# Fitting a Helical Minibinder to a Manganese Transport Regulator

A lone tryptophan, set among phenylalanines and aliphatic side chains, marked the largely helical binding site on the manganese transport regulator from Lactobacillales. A 67-residue minibinder was modelled against this site. All structures and outcomes here were computed rather than measured, so even credible effects on binding remain predictions.

Target sequence: MTPNKEDYIKTIYKLGGKDEFVTNKAINQMLDLSAASTTEMLNKLVHDGTVEYIRYKGAKLTQKGIKVAERLIRSHKIWEVFLVNSLGFSGESVHDQAEILEHASSVEMTERLAEFLGNPTHCPHGEEIPPYSE

Starting binder: NLPSLANMTREERIALVKEVIRKAEDILNELEKEGISKKKAKRLKAQMDDILSYLLAAYAAYREAHQ

Here is the predicted structure of the unmutated complex.
Amino acid sequence: MTPNKEDYIKTIYKLGGKDEFVTNKAINQMLDLSAASTTEMLNKLVHDGTVEYIRYKGAKLTQKGIKVAERLIRSHKIWEVFLVNSLGFSGESVHDQAEILEHASSVEMTERLAEFLGNPTHCPHGEEIPPYSE
Amino acid sequence: NLPSLANMTREERIALVKEVIRKAEDILNELEKEGISKKKAKRLKAQMDDILSYLLAAYAAYREAHQ
């Protein structure tokens, strides 16, 4: 899975794509991308089995896609805890670093880091950290 | 060879971590390239795991030394 594919899956998830179809327009607007780029990527994600697509309804995550999205969100928030609480990064500036690290980290690395940090349940912004699920 | 974090100031630790993140970003950019072989992709992912694991090990040693 590539970082660009992962960003789309995460975006679909944030738009409610776990439970319902989200429009191509909503995805384009959130990612600030062209309609052509979005259509091309959605076709790739359908082929990968992470997205289900229905004409005029848009995209919805498959179970595989939901797992990818939730693991990325978990990794992002776990890295934020590390950067803020262990290294003293500003809570306002850590997003860009955590965004890179979520794509760079395996599931194994994320869970090792979570254990190292004492299995935090909330990120530095006060939001819940999704639990790990097989 | 990452230097030991035990003797670094807070600013030096942050700078080192940002450099590790920059290296991870370079690897991600390589992984995104069209036509990358499965063998090369596996090697790059292993390199990425290595640098992140080393960072955690170095910080764990720092934390133990400063308890």

The binder faced the target with its helices 2 and 3. Each round made substitutions in the best binder so far, called the reference, and they were carried forward only if the variant ranked higher. Substituted residues always belong to the binder, and the partners they touch belong to the target.

## Round 1

E32->F/D49->P replaced a helix 2 glutamate that hydrogen-bonded to target N4 and a helix 3 aspartate that grazed S106 and M109. The variant ranked far lower and could not be placed reliably on the target. Proline lacks the amide hydrogen that helical bonding requires and may have disrupted helix 3, although its effect was not isolated.

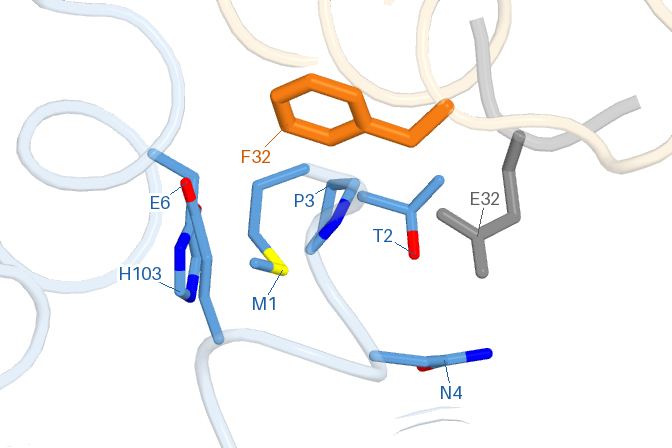
E32->F is overlaid on the earlier pose near target P3, N4 and H103, with the old side chain gray, the new one orange and target residues blue. Throughout, dashed lines are the polar contacts of just the one model drawn; the text goes by what most predictions agree on, which may be fewer bonds.

## Round 2

L52->Y/L56->W enlarged two helix 3 leucines. The first lay against target W79, A104 and M109, the second against F82, M109 and L113. By the score, the pair was far inferior. Y52 lost A104, W56 touched L113 and F116, and binder Y59 and A60 each lost a contact, suggesting that the bulky rings unseated the helix.

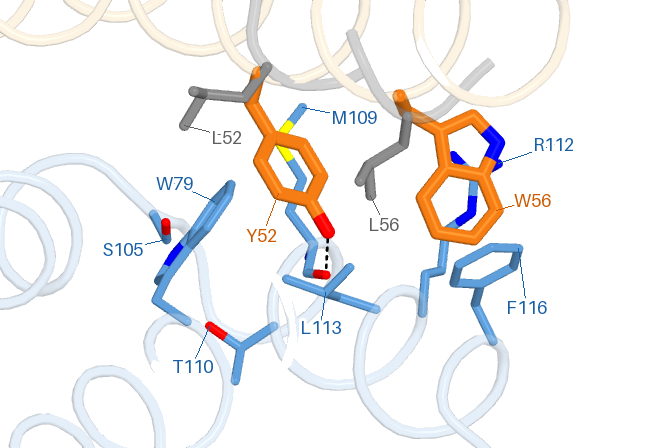
L52->Y/L56->W is shown with target W79, M109, L113 and F116.

## Round 3

L52->V shortened the leucine that touched target W79, A104 and M109. This design ranked far below the reference. Valine kept the same partners, while binder Y59 lost target L87, so the contacts explained little of the drop. Valine's shorter reach and weaker helix preference may have loosened the fit.

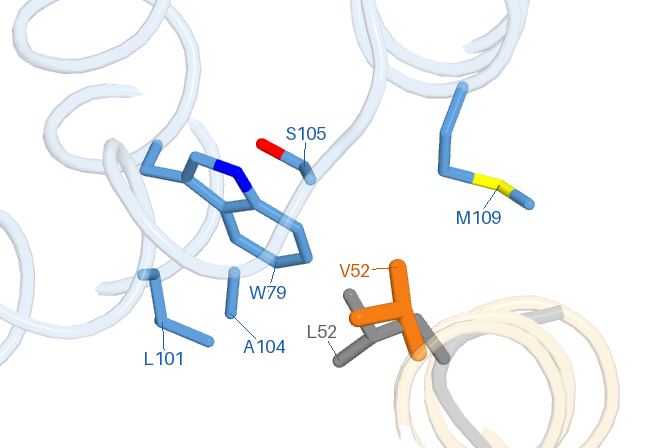
L52->V appears beside target W79, A104 and M109.

## Round 4

In helix 2, I21->S replaced an isoleucine resting on target Q97, I100 and L101. The ranking hardly moved. Serine kept I100 and hydrogen-bonded to Q97, and binder L55 gained target W79. These additions perhaps offset the lost nonpolar surface.

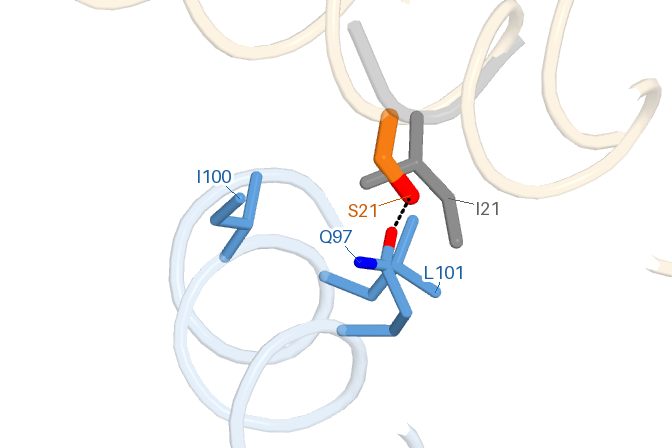
I21->S is shown with target Q97, I100 and L101.

## Round 5

E25->K/L56->I reversed a helix 2 charge beside target I100 and reshaped the leucine contacting F82, M109 and L113. The variant ranked about level with the reference. K25 still touched I100, while I56 met M109, L113 and F116, which binder Y59 no longer reached. An aliphatic residue of leucine's size apparently remained acceptable at position 56.

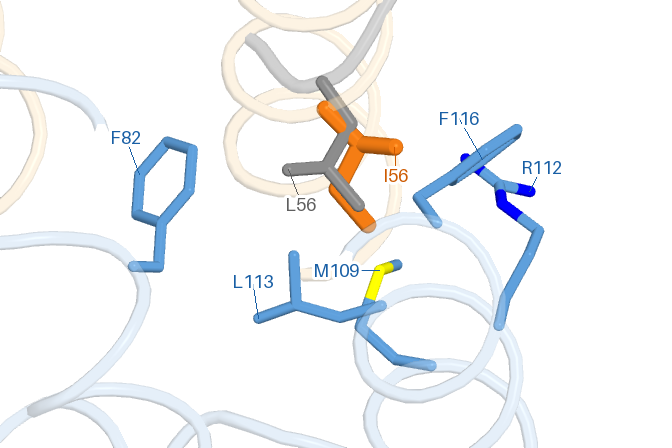
L56->I appears among target F82, M109, L113 and F116.

## Round 6

A24->T/L56->P changed a helix 2 alanine that just brushed target A104, along with the leucine against F82, M109 and L113. The result was far inferior by the score, and no dependable binding pose emerged. A proline within helix 3 was the likelier cause, but threonine could have contributed.

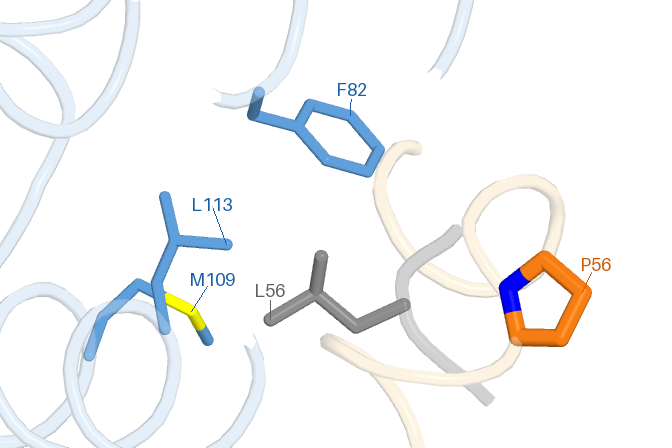
L56->P is overlaid on the earlier pose near target F82, M109 and L113.

## Round 7

D26->E lengthened an acidic helix 2 residue that had no persistent contact with the target. The variant ranked higher and became the reference. E26 made no lasting contact either, so the interface did not explain the gain. Glutamate favors helices more than aspartate does and may have steadied the binder's fold.

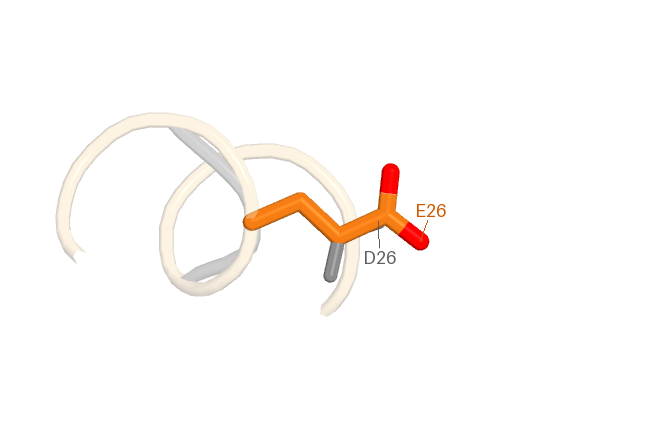
D26->E is shown with no target residue near enough to draw.

## Round 8

M48->G removed a helix 3 side chain that leaned on target A104. The score placed this variant far lower. Glycine scarcely reached A104, although binder D49 gained hydrogen bonds to target S106 and binder L52 gained S105. Lost packing and a more flexible helix probably outweighed those additions.

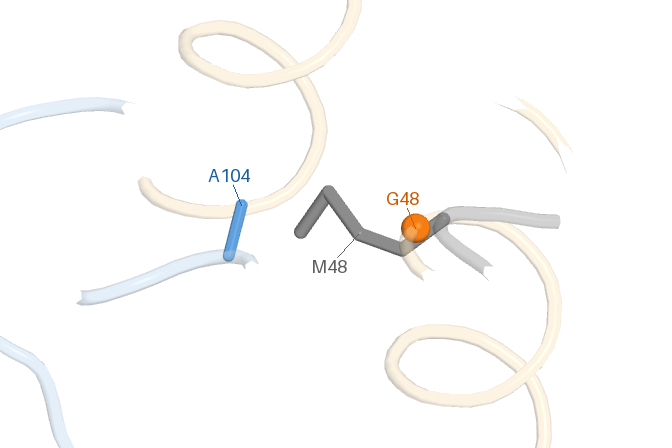
M48->G appears beside target A104.

## Round 9

E32->Y/L52->A altered the glutamate now lying against target T2, P3 and N4, and the leucine on W79, A104 and M109. The design ranked far lower, with its position on the target unresolved. Since valine had already fared badly at position 52, further shortening was a plausible cause, though tyrosine's share was unknown.

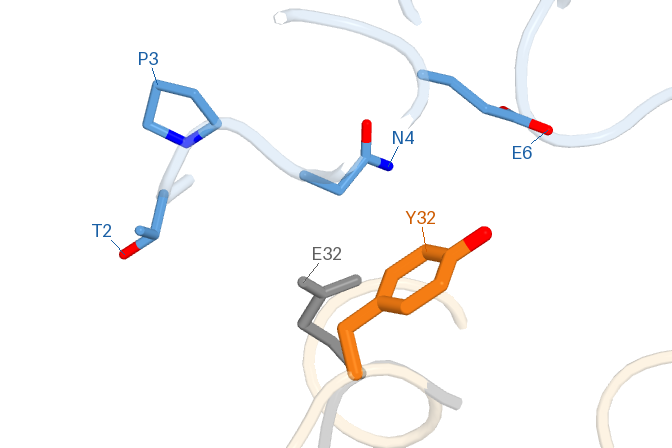
E32->Y is shown with target T2, P3, N4 and E6.

## Round 10

E34->D shortened a binder loop residue that had no regular partner on the target. The score was essentially unchanged. Aspartate likewise found no partner, and keeping the charge outside the interface presumably disturbed little.

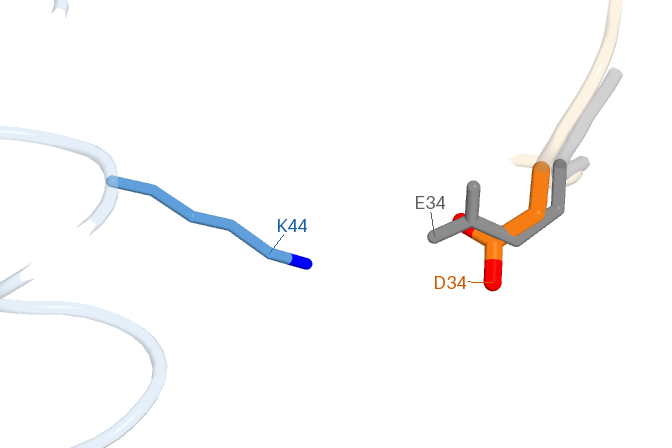
E34->D is shown with target K44.

## Round 11

I14->M/Y59->N replaced a helix 2 isoleucine on target F89 and a helix 3 tyrosine that touched F82, S86, L87 and F116 while hydrogen-bonding to the S86 backbone. This pair proved far inferior by the score and yielded no trustworthy pose. Removing a ring from a mostly nonpolar patch was a likely cost, but the substitutions were not separated.

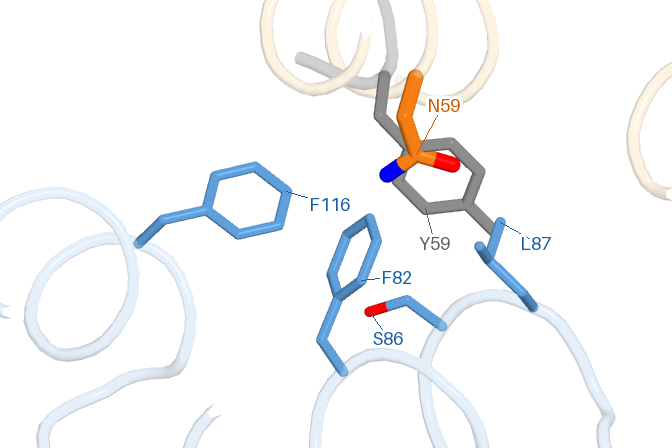
Y59->N appears among target F82, S86, L87 and F116.

## Round 12

L28->M/S53->Q changed a helix 2 leucine against target P3, H103 and A104, and a helix 3 serine hydrogen-bonded to R112. The variant roughly tied with the reference. Both residues kept their partners, with M28 adding I100 and Q53 lying against M109 and R112. The cost of ordering flexible side chains may have cancelled the extra contact.

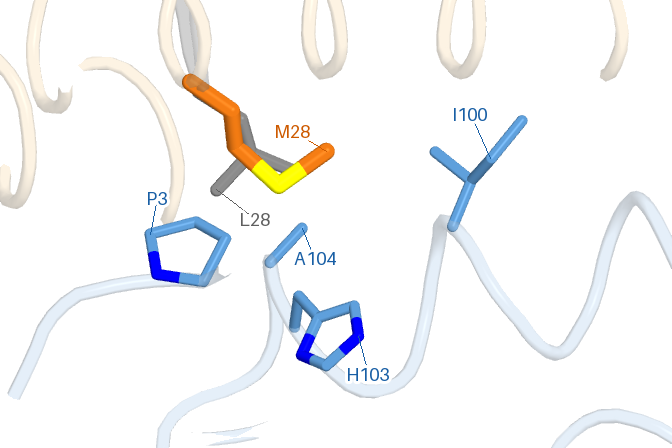
L28->M is shown with target P3, I100, H103 and A104.

## Round 13

A24->Y put a large ring where alanine had only grazed target A104. It ranked far lower. Tyrosine reached L101 and A104, but binder L28 and L52 both lost A104. The ring seemed to gain its contacts by crowding out its neighbors.

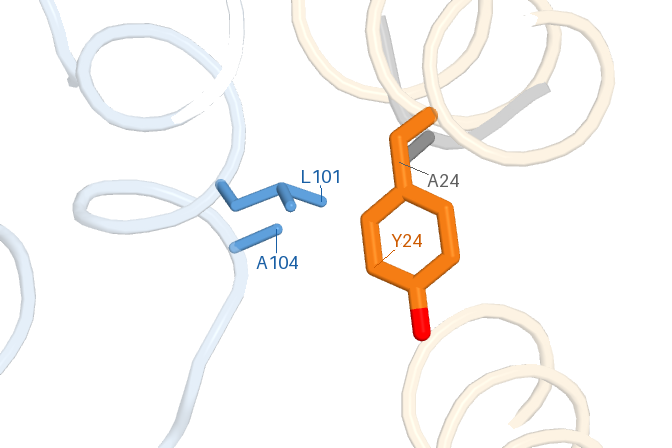
A24->Y appears beside target L101 and A104.

## Round 14

L56->W, now made alone, enlarged a leucine that touched target L113 in the current reference. The variant was far inferior by the score. Tryptophan contacted R112, L113 and F116, but binder S53 and R63 lost their hydrogen bonds to target R112 and the F116 backbone, and binder L28 lost P3. The indole was probably too large to fit without shifting the binder.

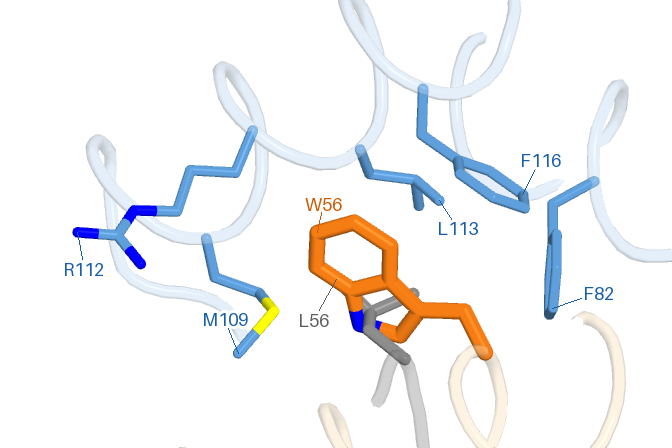
L56->W is shown with target R112, L113 and F116.

## Round 15

R10->W/E25->F replaced two charged helix 2 residues, an arginine hydrogen-bonded to the backbone of target G88 and a glutamate against I100. The design ranked far lower, and its docking was uncertain. Lost polar bonding or added bulk could have been responsible, but no contacts were available to decide.

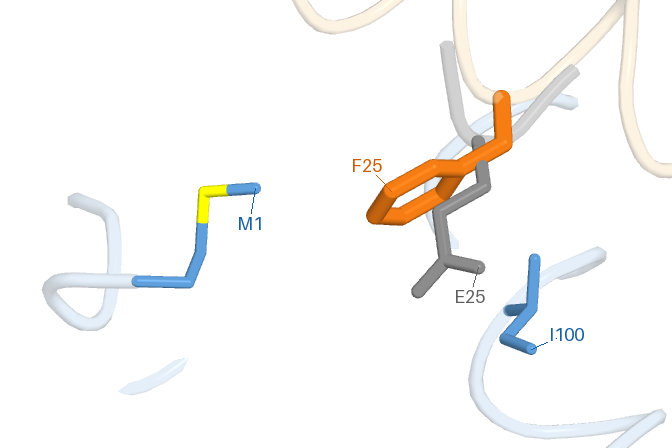
E25->F appears with target M1 and I100.

## Round 16

Y59->F/A60->K removed the hydroxyl from the tyrosine bonded to the target's S86 backbone and lengthened the adjacent alanine on F116. Superior by the score, this variant became the reference. F59 retained the ring's contacts with F82, S86, L87 and F116, and K60 stayed on F116.

Elsewhere, binder R10 moved its hydrogen bond from the backbone of target G88 to that of L87. Binder V17 gained F82 and binder L52 gained S105, while binder K18 lost F89. A wholly nonpolar ring may have suited the patch, or lysine's long stem may have covered F116 better, and neither could be credited alone.

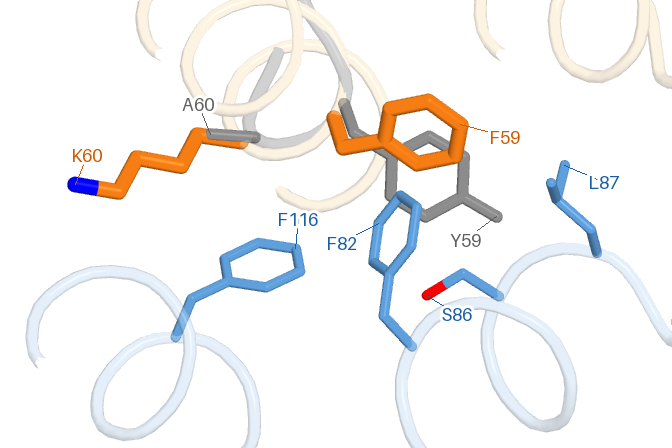
Y59->F/A60->K is shown with target F82, S86, L87 and F116.

## Round 17

I14->Q/F59->N put amides in place of the isoleucine on target F89 and the ring among F82, S86, L87 and F116. The pair ranked lower. Q14 kept F89 and hydrogen-bonded to the L87 and G88 backbones, while binder R10 lost its bond. N59 retained only F82 and F116. As in round 11, losing the ring was a plausible but unisolated cause.

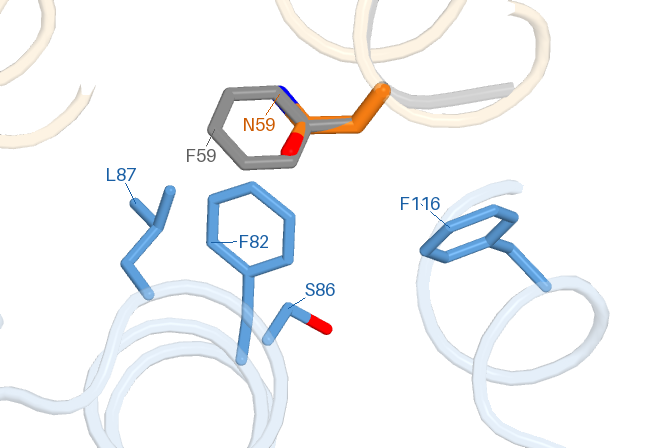
F59->N appears among target F82, S86, L87 and F116.

## Round 18

I14->L exchanged the isoleucine against target F89 for its isomer. The variant ranked about the same. Leucine preserved the contact, suggesting that either branched shape could cover this ring.

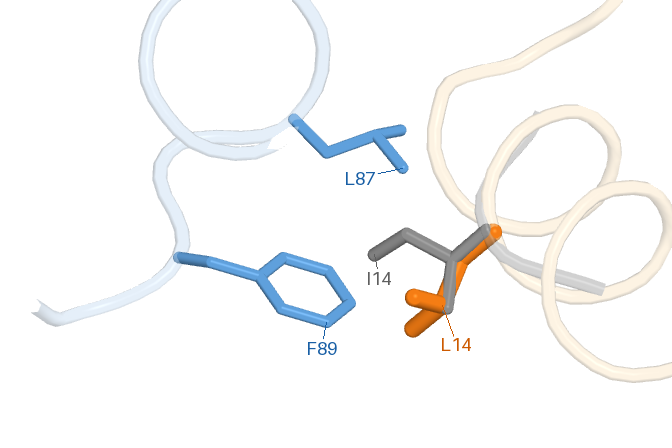
I14->L is shown beside target L87 and F89.

## Round 19

L28->D/L55->M replaced one leucine touching target P3, I100, H103 and A104, and another, in helix 3, touching W79 and F82. By the score, the result was comparable to the reference. M55 kept both partners, but D28 kept only P3, and binder L52 and L56 lost A104 and L113, respectively. A new hydrogen bond from binder D49 to target S106 may have compensated, though the contacts did not fully explain the tolerance.

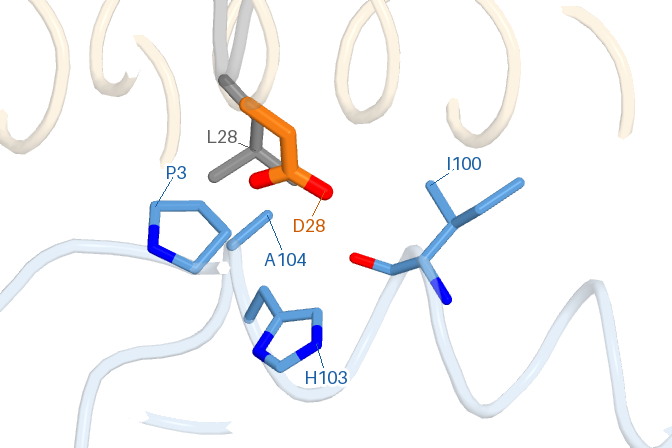
L28->D appears with target P3, I100, H103 and A104.

## What the target wants from a binder

The best design came from round 16 and carried D26->E/Y59->F/A60->K. It ranked far higher than the start, and its interface was predicted with confidence.

Final binder: NLPSLANMTREERIALVKEVIRKAEEILNELEKEGISKKKAKRLKAQMDDILSYLLAAFKAYREAHQ

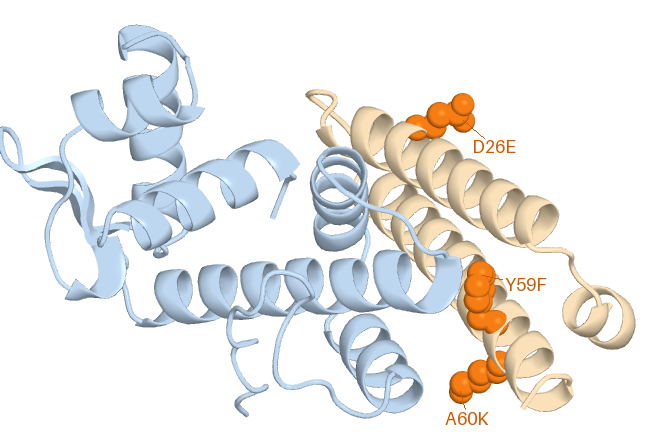
The final complex shows the target in pale blue and the binder in pale orange, with side chains that differ from the start as orange spheres.

The predictions favored a closely fitted nonpolar face on binder helix 3. It had methionine at 48 against target A104, leucine at 52 against W79 and M109, a leucine-sized aliphatic residue at 56 near L113, and an aromatic ring at 59 among F82, L87 and F116. Phenylalanine at 59 with lysine at 60 was the preferred combination.

On helix 2, they favored a nonpolar residue at 14 over target F89, a small one at 24, and glutamate at 26, away from the interface. Binder R10, E32, S53 and R63 supplied surrounding hydrogen bonds, whose individual value was untested. Positions 21 and 34 tolerated the changes tried, as did 28, 53 and 55 within paired substitutions.

The predictions disfavored shortening position 52, stripping the side chain from 48, and placing large rings at 24 or 56. Pairs that put proline in helix 3, asparagine at 59, or aromatics at 10, 25 or 32 also ranked lower, though individual blame remained uncertain. Overall, predicted binding appeared to depend more on side chains of fitting size and on sound helices than on added contacts.